# Mutating a nanobody against a SARP family transcriptional activator

## The starting design

The target is a DNA-binding SARP family transcriptional activator from Actinomycetes, possibly a single domain of it, and the binder is a 115-residue nanobody. All structures and outcomes here are computed, and none is measured.

Target sequence: MDHAPDRLRFAVLGPVRAWRAGTELDLGTRQQRAVLVALLLRRGCPVSADELIDGVWGEEPPRTALGAVRTYVSRLRHLLEPAKVDRRSRTVLVSIGDGYALRTGRDATDLDLFERLLGQARTARMAGDLDVACRAVQQALRLWRGEPMVDIPGPFAAGRRLAMSERGRSAMELRIELDLAAGRYDEAGAELFALVAEYPLRERLTELLMVALYSAGRQAEALAAYTRTRRVLDDRLGIDPGPRLRDLHRRILTADCETLMTTVDGMVR

Starting nanobody: EVQLVESGGGLVQTGDSLRLSCAASGSLFDGYSMAWFRQAPGKQRELVARVSSGGSTIYADFAKVRFTISRDTAKQTVYLQMSSLRPEDTAVYYCAVFQNFLSYWGQGTQVTVSS

Numbering runs sequentially along each chain, without an antibody scheme. The nanobody lies across a largely helical surface. In its CDR3, Phe101 nestles among target Leu141, Trp144, Gly168, Arg169 and Met172, while its backbone hydrogen-bonds to target Arg175. Beside it, Leu102 rests against target Leu141, Arg142 and Arg175. CDR1 reaches a target loop at Arg145, CDR2 meets target Ala197 and Glu198, and the framework leans on target Asp186, Ala190 and Arg218.

Mutations are always in the nanobody. Each mutant is built on and compared with the baseline, the best design so far.

## Phe101Ala and Leu102Gln

This mutant scores far below the baseline. The model cannot place it reliably. Alanine removes the ring from the pocket and glutamine puts a polar amide beside target Leu141; either could be responsible.

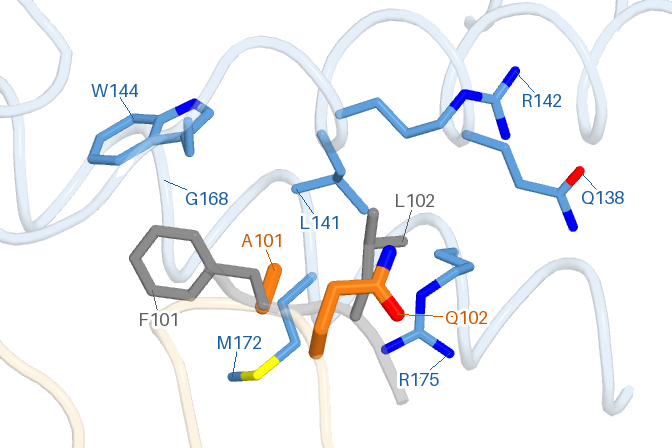
Phe101Ala and Leu102Gln near target Leu141, Trp144 and Arg175, with old side chains gray, new ones orange and target residues blue. The close-ups each come from a single predicted structure, whose polar contacts are dashed; the discussion ignores those that don't recur across predictions.

## Leu102Glu

Leu102Glu is predicted to impair binding severely. No dependable pose emerges. Although target Arg142 and Arg175 offer positive charge, leucine also covers target Leu141, and burying a carboxylate there is probably costly.

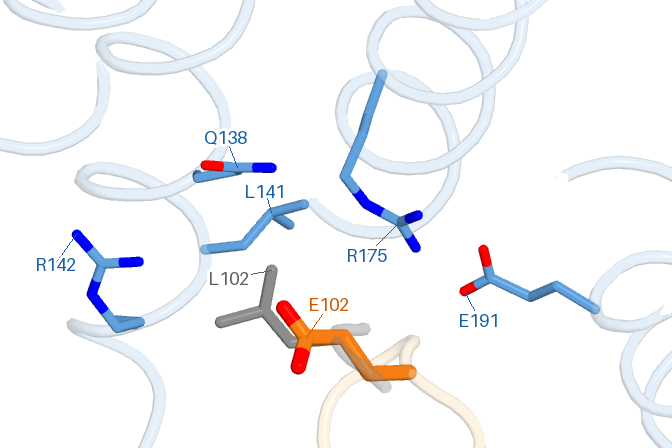
Leu102Glu with target Leu141, Arg142 and Arg175.

## Phe29Asp and Phe98Glu

By the model, this mutant is much less likely to bind. Its placement is uncertain. Phe29 lies against target Arg145, and Phe98 against target Glu191 and Ala194. Glu98 might repel that glutamate, but the loss of either ring could also matter.

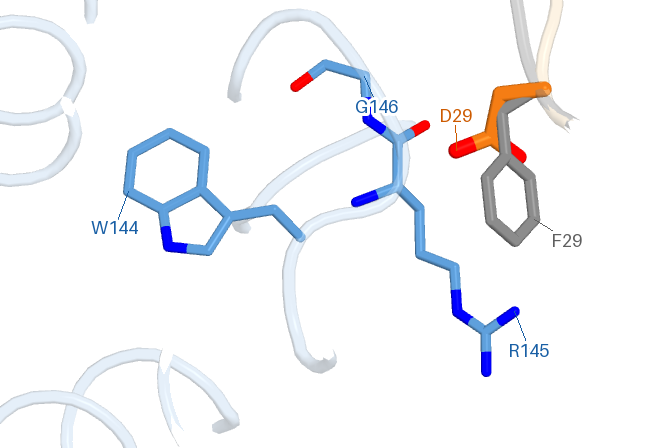
Phe29Asp beside target Trp144, Arg145 and Gly146.

## Leu102Phe

Leu102Phe is far inferior by the score. It too lacks a reliable pose. Hydrophobicity alone seems insufficient: a rigid ring may not fit where leucine sits among target Leu141, Arg142 and Arg175.

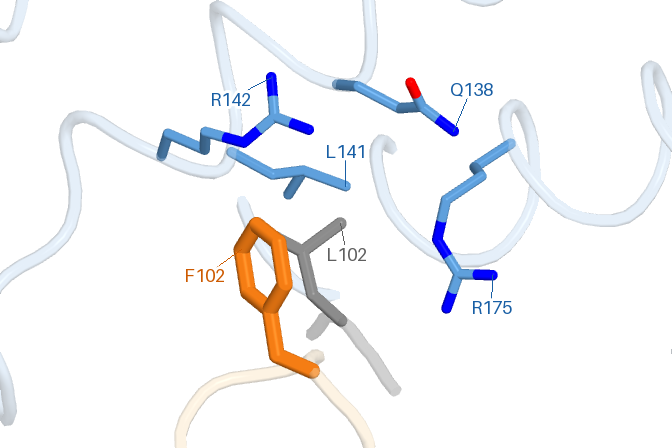
Leu102Phe among target Gln138, Leu141, Arg142 and Arg175.

## Leu102Ala and Ser103Glu

Together these mutations are predicted to impair binding greatly. No convincing complex forms. Alanine offers little of leucine's packing surface, while glutamate replaces serine's hydrogen bond to target Glu191 with possible repulsion.

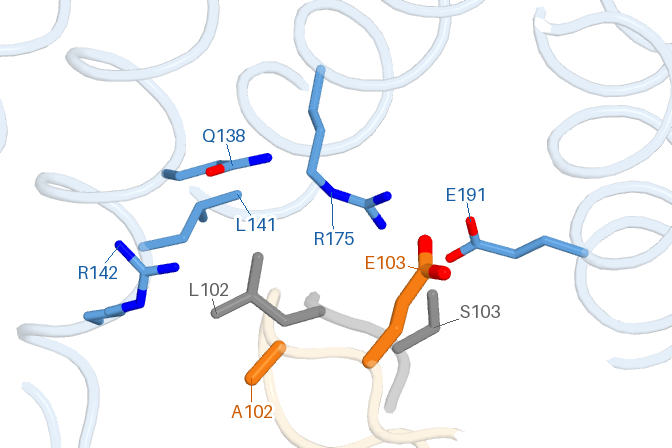
Leu102Ala and Ser103Glu, laid onto the baseline pose, near target Leu141 and Glu191.

## Phe101Trp

The tryptophan mutant scores far below the baseline. Yet the indole touches the same pocket residues and keeps the backbone bond to target Arg175. Elsewhere, nanobody Phe37 gains target Ala194 and nanobody Ile58 loses target Ala197. The larger ring may strain the fit, but the contacts do not explain so large a drop.

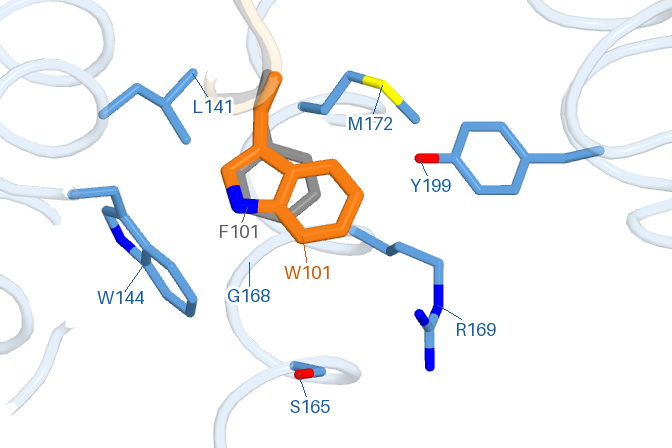
Phe101Trp among target Leu141, Trp144, Arg169 and Met172.

## Phe101Leu and Leu102Ser

This pair makes binding much less likely, by the model. The pose becomes uncertain. Leucine lacks the ring's broad face and serine is small and polar, so packing around target Leu141 may suffer from both sides.

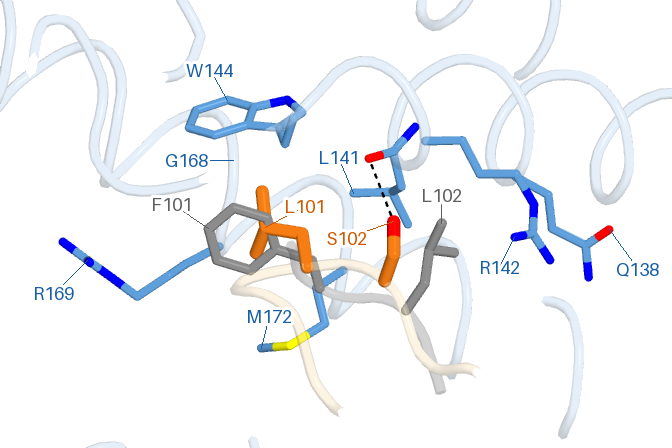
Phe101Leu and Leu102Ser near target Leu141, Arg142 and Trp144.

## Arg50Lys and Leu102Met

This mutant scores above the baseline and replaces it. Lys50 keeps arginine's salt bridge to target Glu198, though not its packing. Met102 retains target Leu141 and trades the two target arginines for Gln138. A flexible, nonpolar chain plausibly suits a site that takes glutamate and phenylalanine poorly, but the gain cannot be assigned to either mutation.

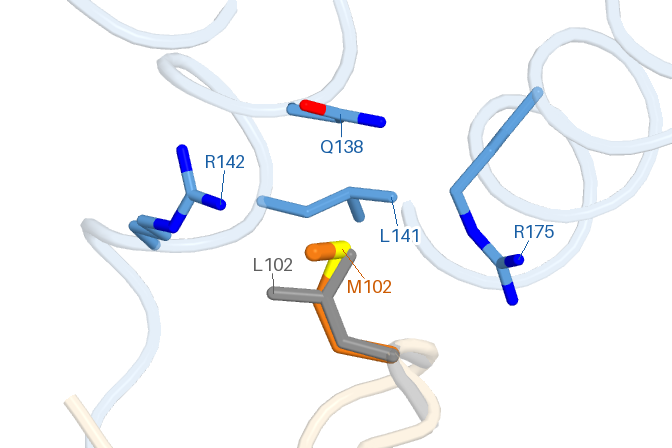
Leu102Met with target Gln138, Leu141, Arg142 and Arg175.

## Phe29Asn and Lys50Phe

The pair is predicted to improve binding, and both mutations are carried forward. Position 29 moves its contact from target Arg145 to Gly146. Phe50 gives up the salt bridge and lies across target Ala194, Ala197 and Glu198, while nanobody Ser53 now hydrogen-bonds to that glutamate through side chain and backbone. The small alanines probably offer a good seat for a ring, although Asn29 may share the credit.

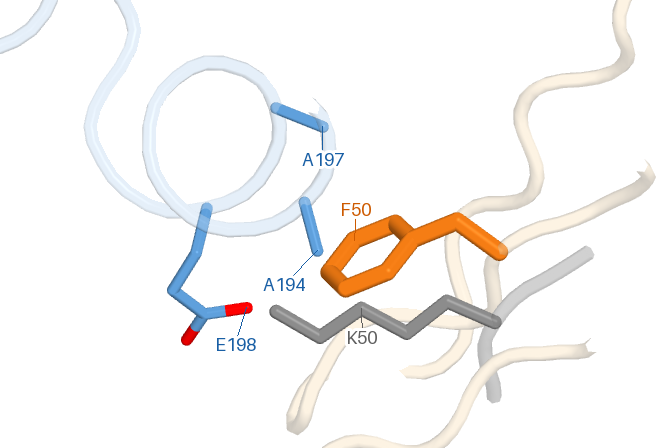
Lys50Phe against target Ala194, Ala197 and Glu198.

## Phe101Tyr

Phe101Tyr is superior by the score and becomes the baseline. The ring keeps its pocket contacts and the backbone still bonds to target Arg175. The added hydroxyl reaches the backbone of target Ser165. This hydrogen bond, gained with little extra bulk, is the likely reason.

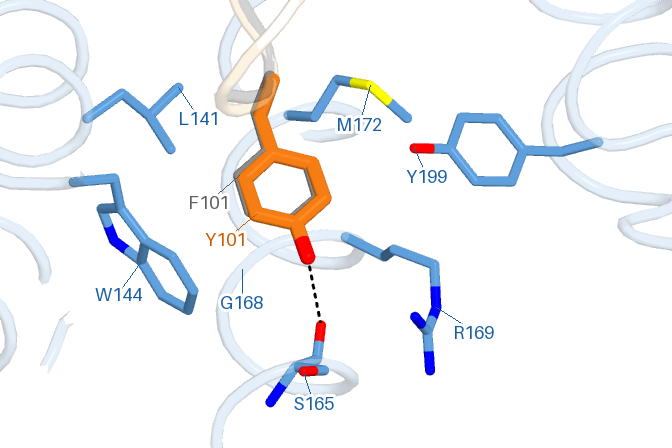
Phe101Tyr with target Trp144, Ser165, Arg169 and Met172.

## Ser53Lys and Phe98Val

This mutant is less likely to bind, by the model. Lys53 touches target Glu198 but loses serine's hydrogen bonds and forms no salt bridge. Val98 contacts target Leu195 in place of Glu191 and Ala194. Either change could loosen the hold on this helix.

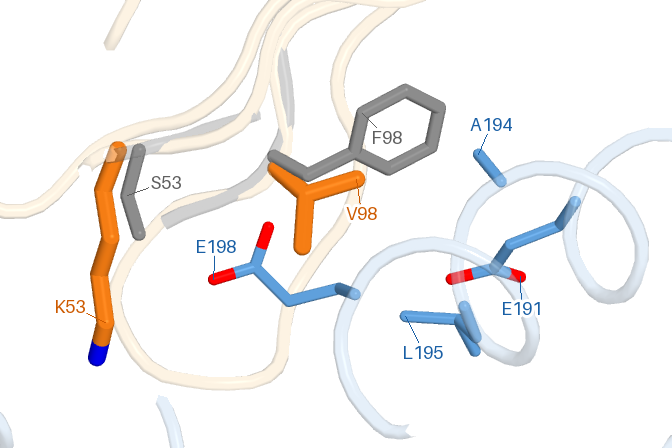
Phe98Val and Ser53Lys near target Glu191, Ala194, Leu195 and Glu198.

## Phe50Arg and Asn100Gly

The combination scores below the baseline. Asn100 normally hydrogen-bonds to the backbone of target Trp144 and Gly146 and packs against Trp144 and Arg145. Neither Gly100 nor Arg50 holds a lasting contact, and the pose shifts. Nanobody Asn29 and Ser53 lose their contacts, while framework Gln39 and Gly42 bond to target Asp186 and Arg218, respectively. These new bonds apparently fail to compensate.

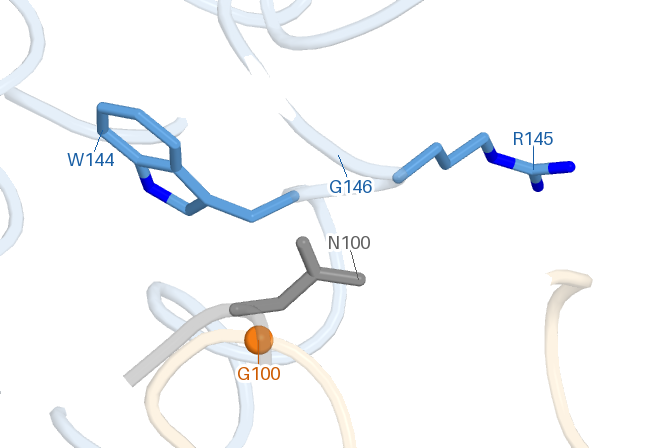
Asn100Gly beside target Trp144, Arg145 and Gly146.

## Ser52His and Asn100Asp

By the score, this mutant is markedly inferior. His52 presses on target Glu198, which serine only grazes, while nanobody Ser53 loses its bonds there and Phe50 loses target Ala197. Asp100 keeps the backbone bond to target Gly146 but loses that to Trp144, perhaps because a carboxylate cannot donate hydrogen bonds as an amide does. Crowding in CDR2 could matter just as much.

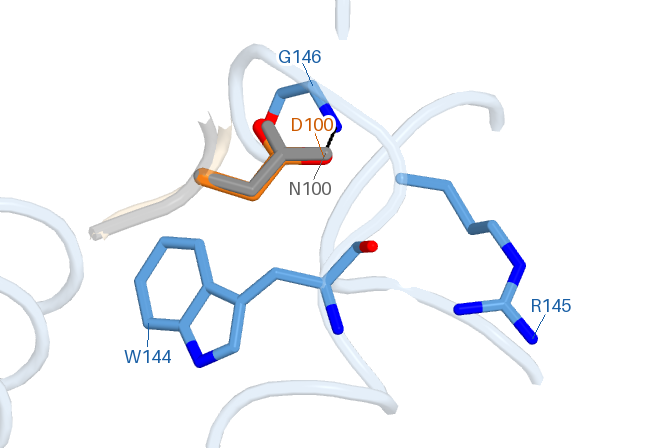
Asn100Asp beside target Trp144, Arg145 and Gly146.

## Ser33Gln and Tyr101Gly

A large impairment of binding is predicted for this pair. Gly101 keeps only the backbone bond to target Arg175, leaving the pocket empty. Gln33 packs against and hydrogen-bonds to target Glu198, which serine scarcely reaches, but nanobody Ser53 loses its bonds there and Phe50 again leaves target Ala197. Both regions may contribute.

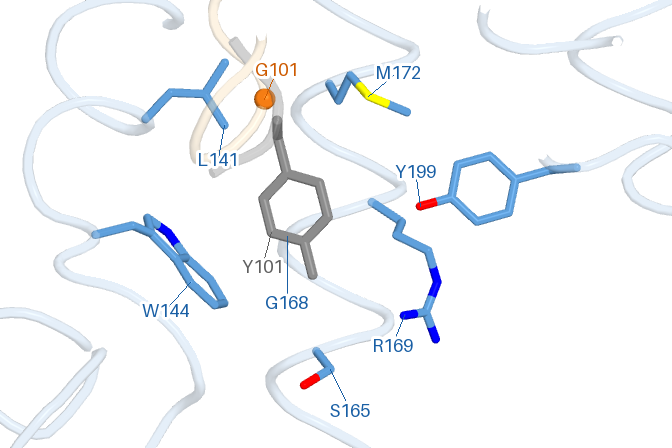
Tyr101Gly among target Leu141, Trp144, Ser165 and Met172.

## Asn100Leu and Tyr101Glu

This mutant scores about level with the baseline, which is retained. The pose shifts: Leu100 meets target Glu147, both new residues bond through their backbones to target Tyr199, and Glu101 forms salt bridges with target Arg169 and Arg202, despite nearby Glu173. Nanobody Glu1 pairs with target Arg17 and Arg145, while nanobody Asn29, Gln44 and Arg45 lose contacts. Charge pairing in a different arrangement seems to offset the lost aromatic packing.

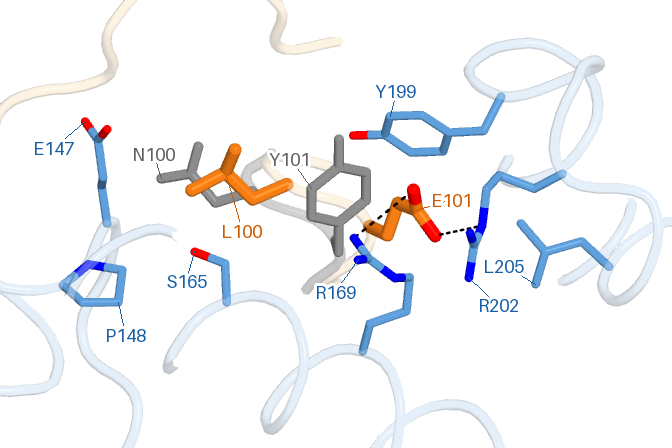
Tyr101Glu and Asn100Leu near target Glu147, Arg169, Tyr199 and Arg202, with the old binder laid onto the new pose.

## Asn100Gly and Tyr101Phe

The model finds this mutant much less likely to bind. Phe101 occupies the pocket but bonds to neither target Ser165 nor Arg175. Gly100 exchanges asparagine's loop contacts for a backbone bond to target Tyr199. Nanobody Asn29 loses target Gly146, and nanobody Ser53 its backbone bond. Ring packing alone seems unable to replace the lost polar anchors.

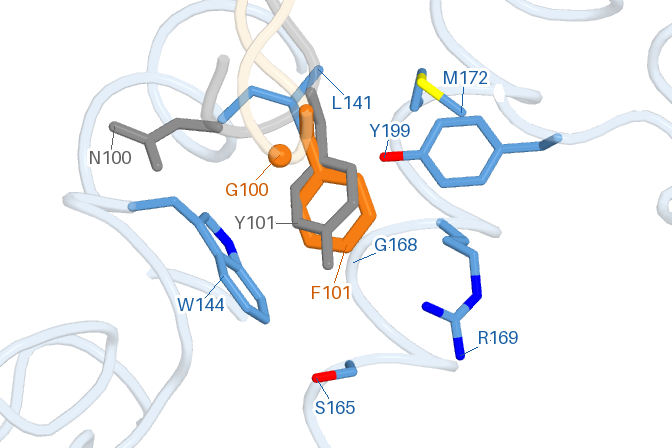
Tyr101Phe and Asn100Gly near target Trp144, Ser165, Arg169 and Tyr199.

## The final design

The best design is the one reached with Phe101Tyr. It differs from the start by Phe29Asn, Arg50Phe, Phe101Tyr and Leu102Met, scores far above it, and has a confidently modelled interface.

Final nanobody: EVQLVESGGGLVQTGDSLRLSCAASGSLNDGYSMAWFRQAPGKQRELVAFVSSGGSTIYADFAKVRFTISRDTAKQTVYLQMSSLRPEDTAVYYCAVFQNYMSYWGQGTQVTVSS

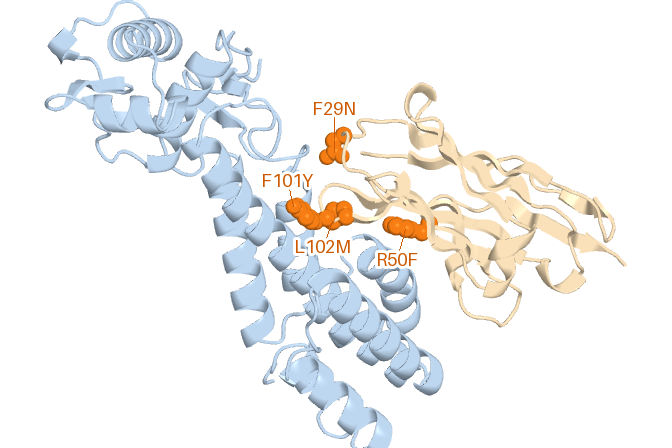
The final complex, with the target pale blue, the nanobody pale orange and side chains that differ from the start as orange spheres.

## What this target wants

The predictions favor a CDR3 anchor with a six-membered ring at position 101, preferably tyrosine, which fills the pocket around target Trp144 and Met172 and reaches Ser165. Position 102 favors leucine or methionine against target Leu141. On evidence from paired mutations, they also favor Asn100 for the target loop backbone, Phe98 and Ser103 by target Glu191, and Phe50 over the target's alanines, with Ser53 bonding to target Glu198 and Asn29 at target Gly146.

The clearest things to avoid are tryptophan at 101 and glutamate or phenylalanine at 102. More tentatively, the predictions discourage shrinking residues 100 to 102, placing acids near target Glu191, and enlarging the serines around target Glu198. Glutamate at 101 holds level only alongside Leu100 in a shifted pose, so these preferences belong to this particular way of sitting on the target.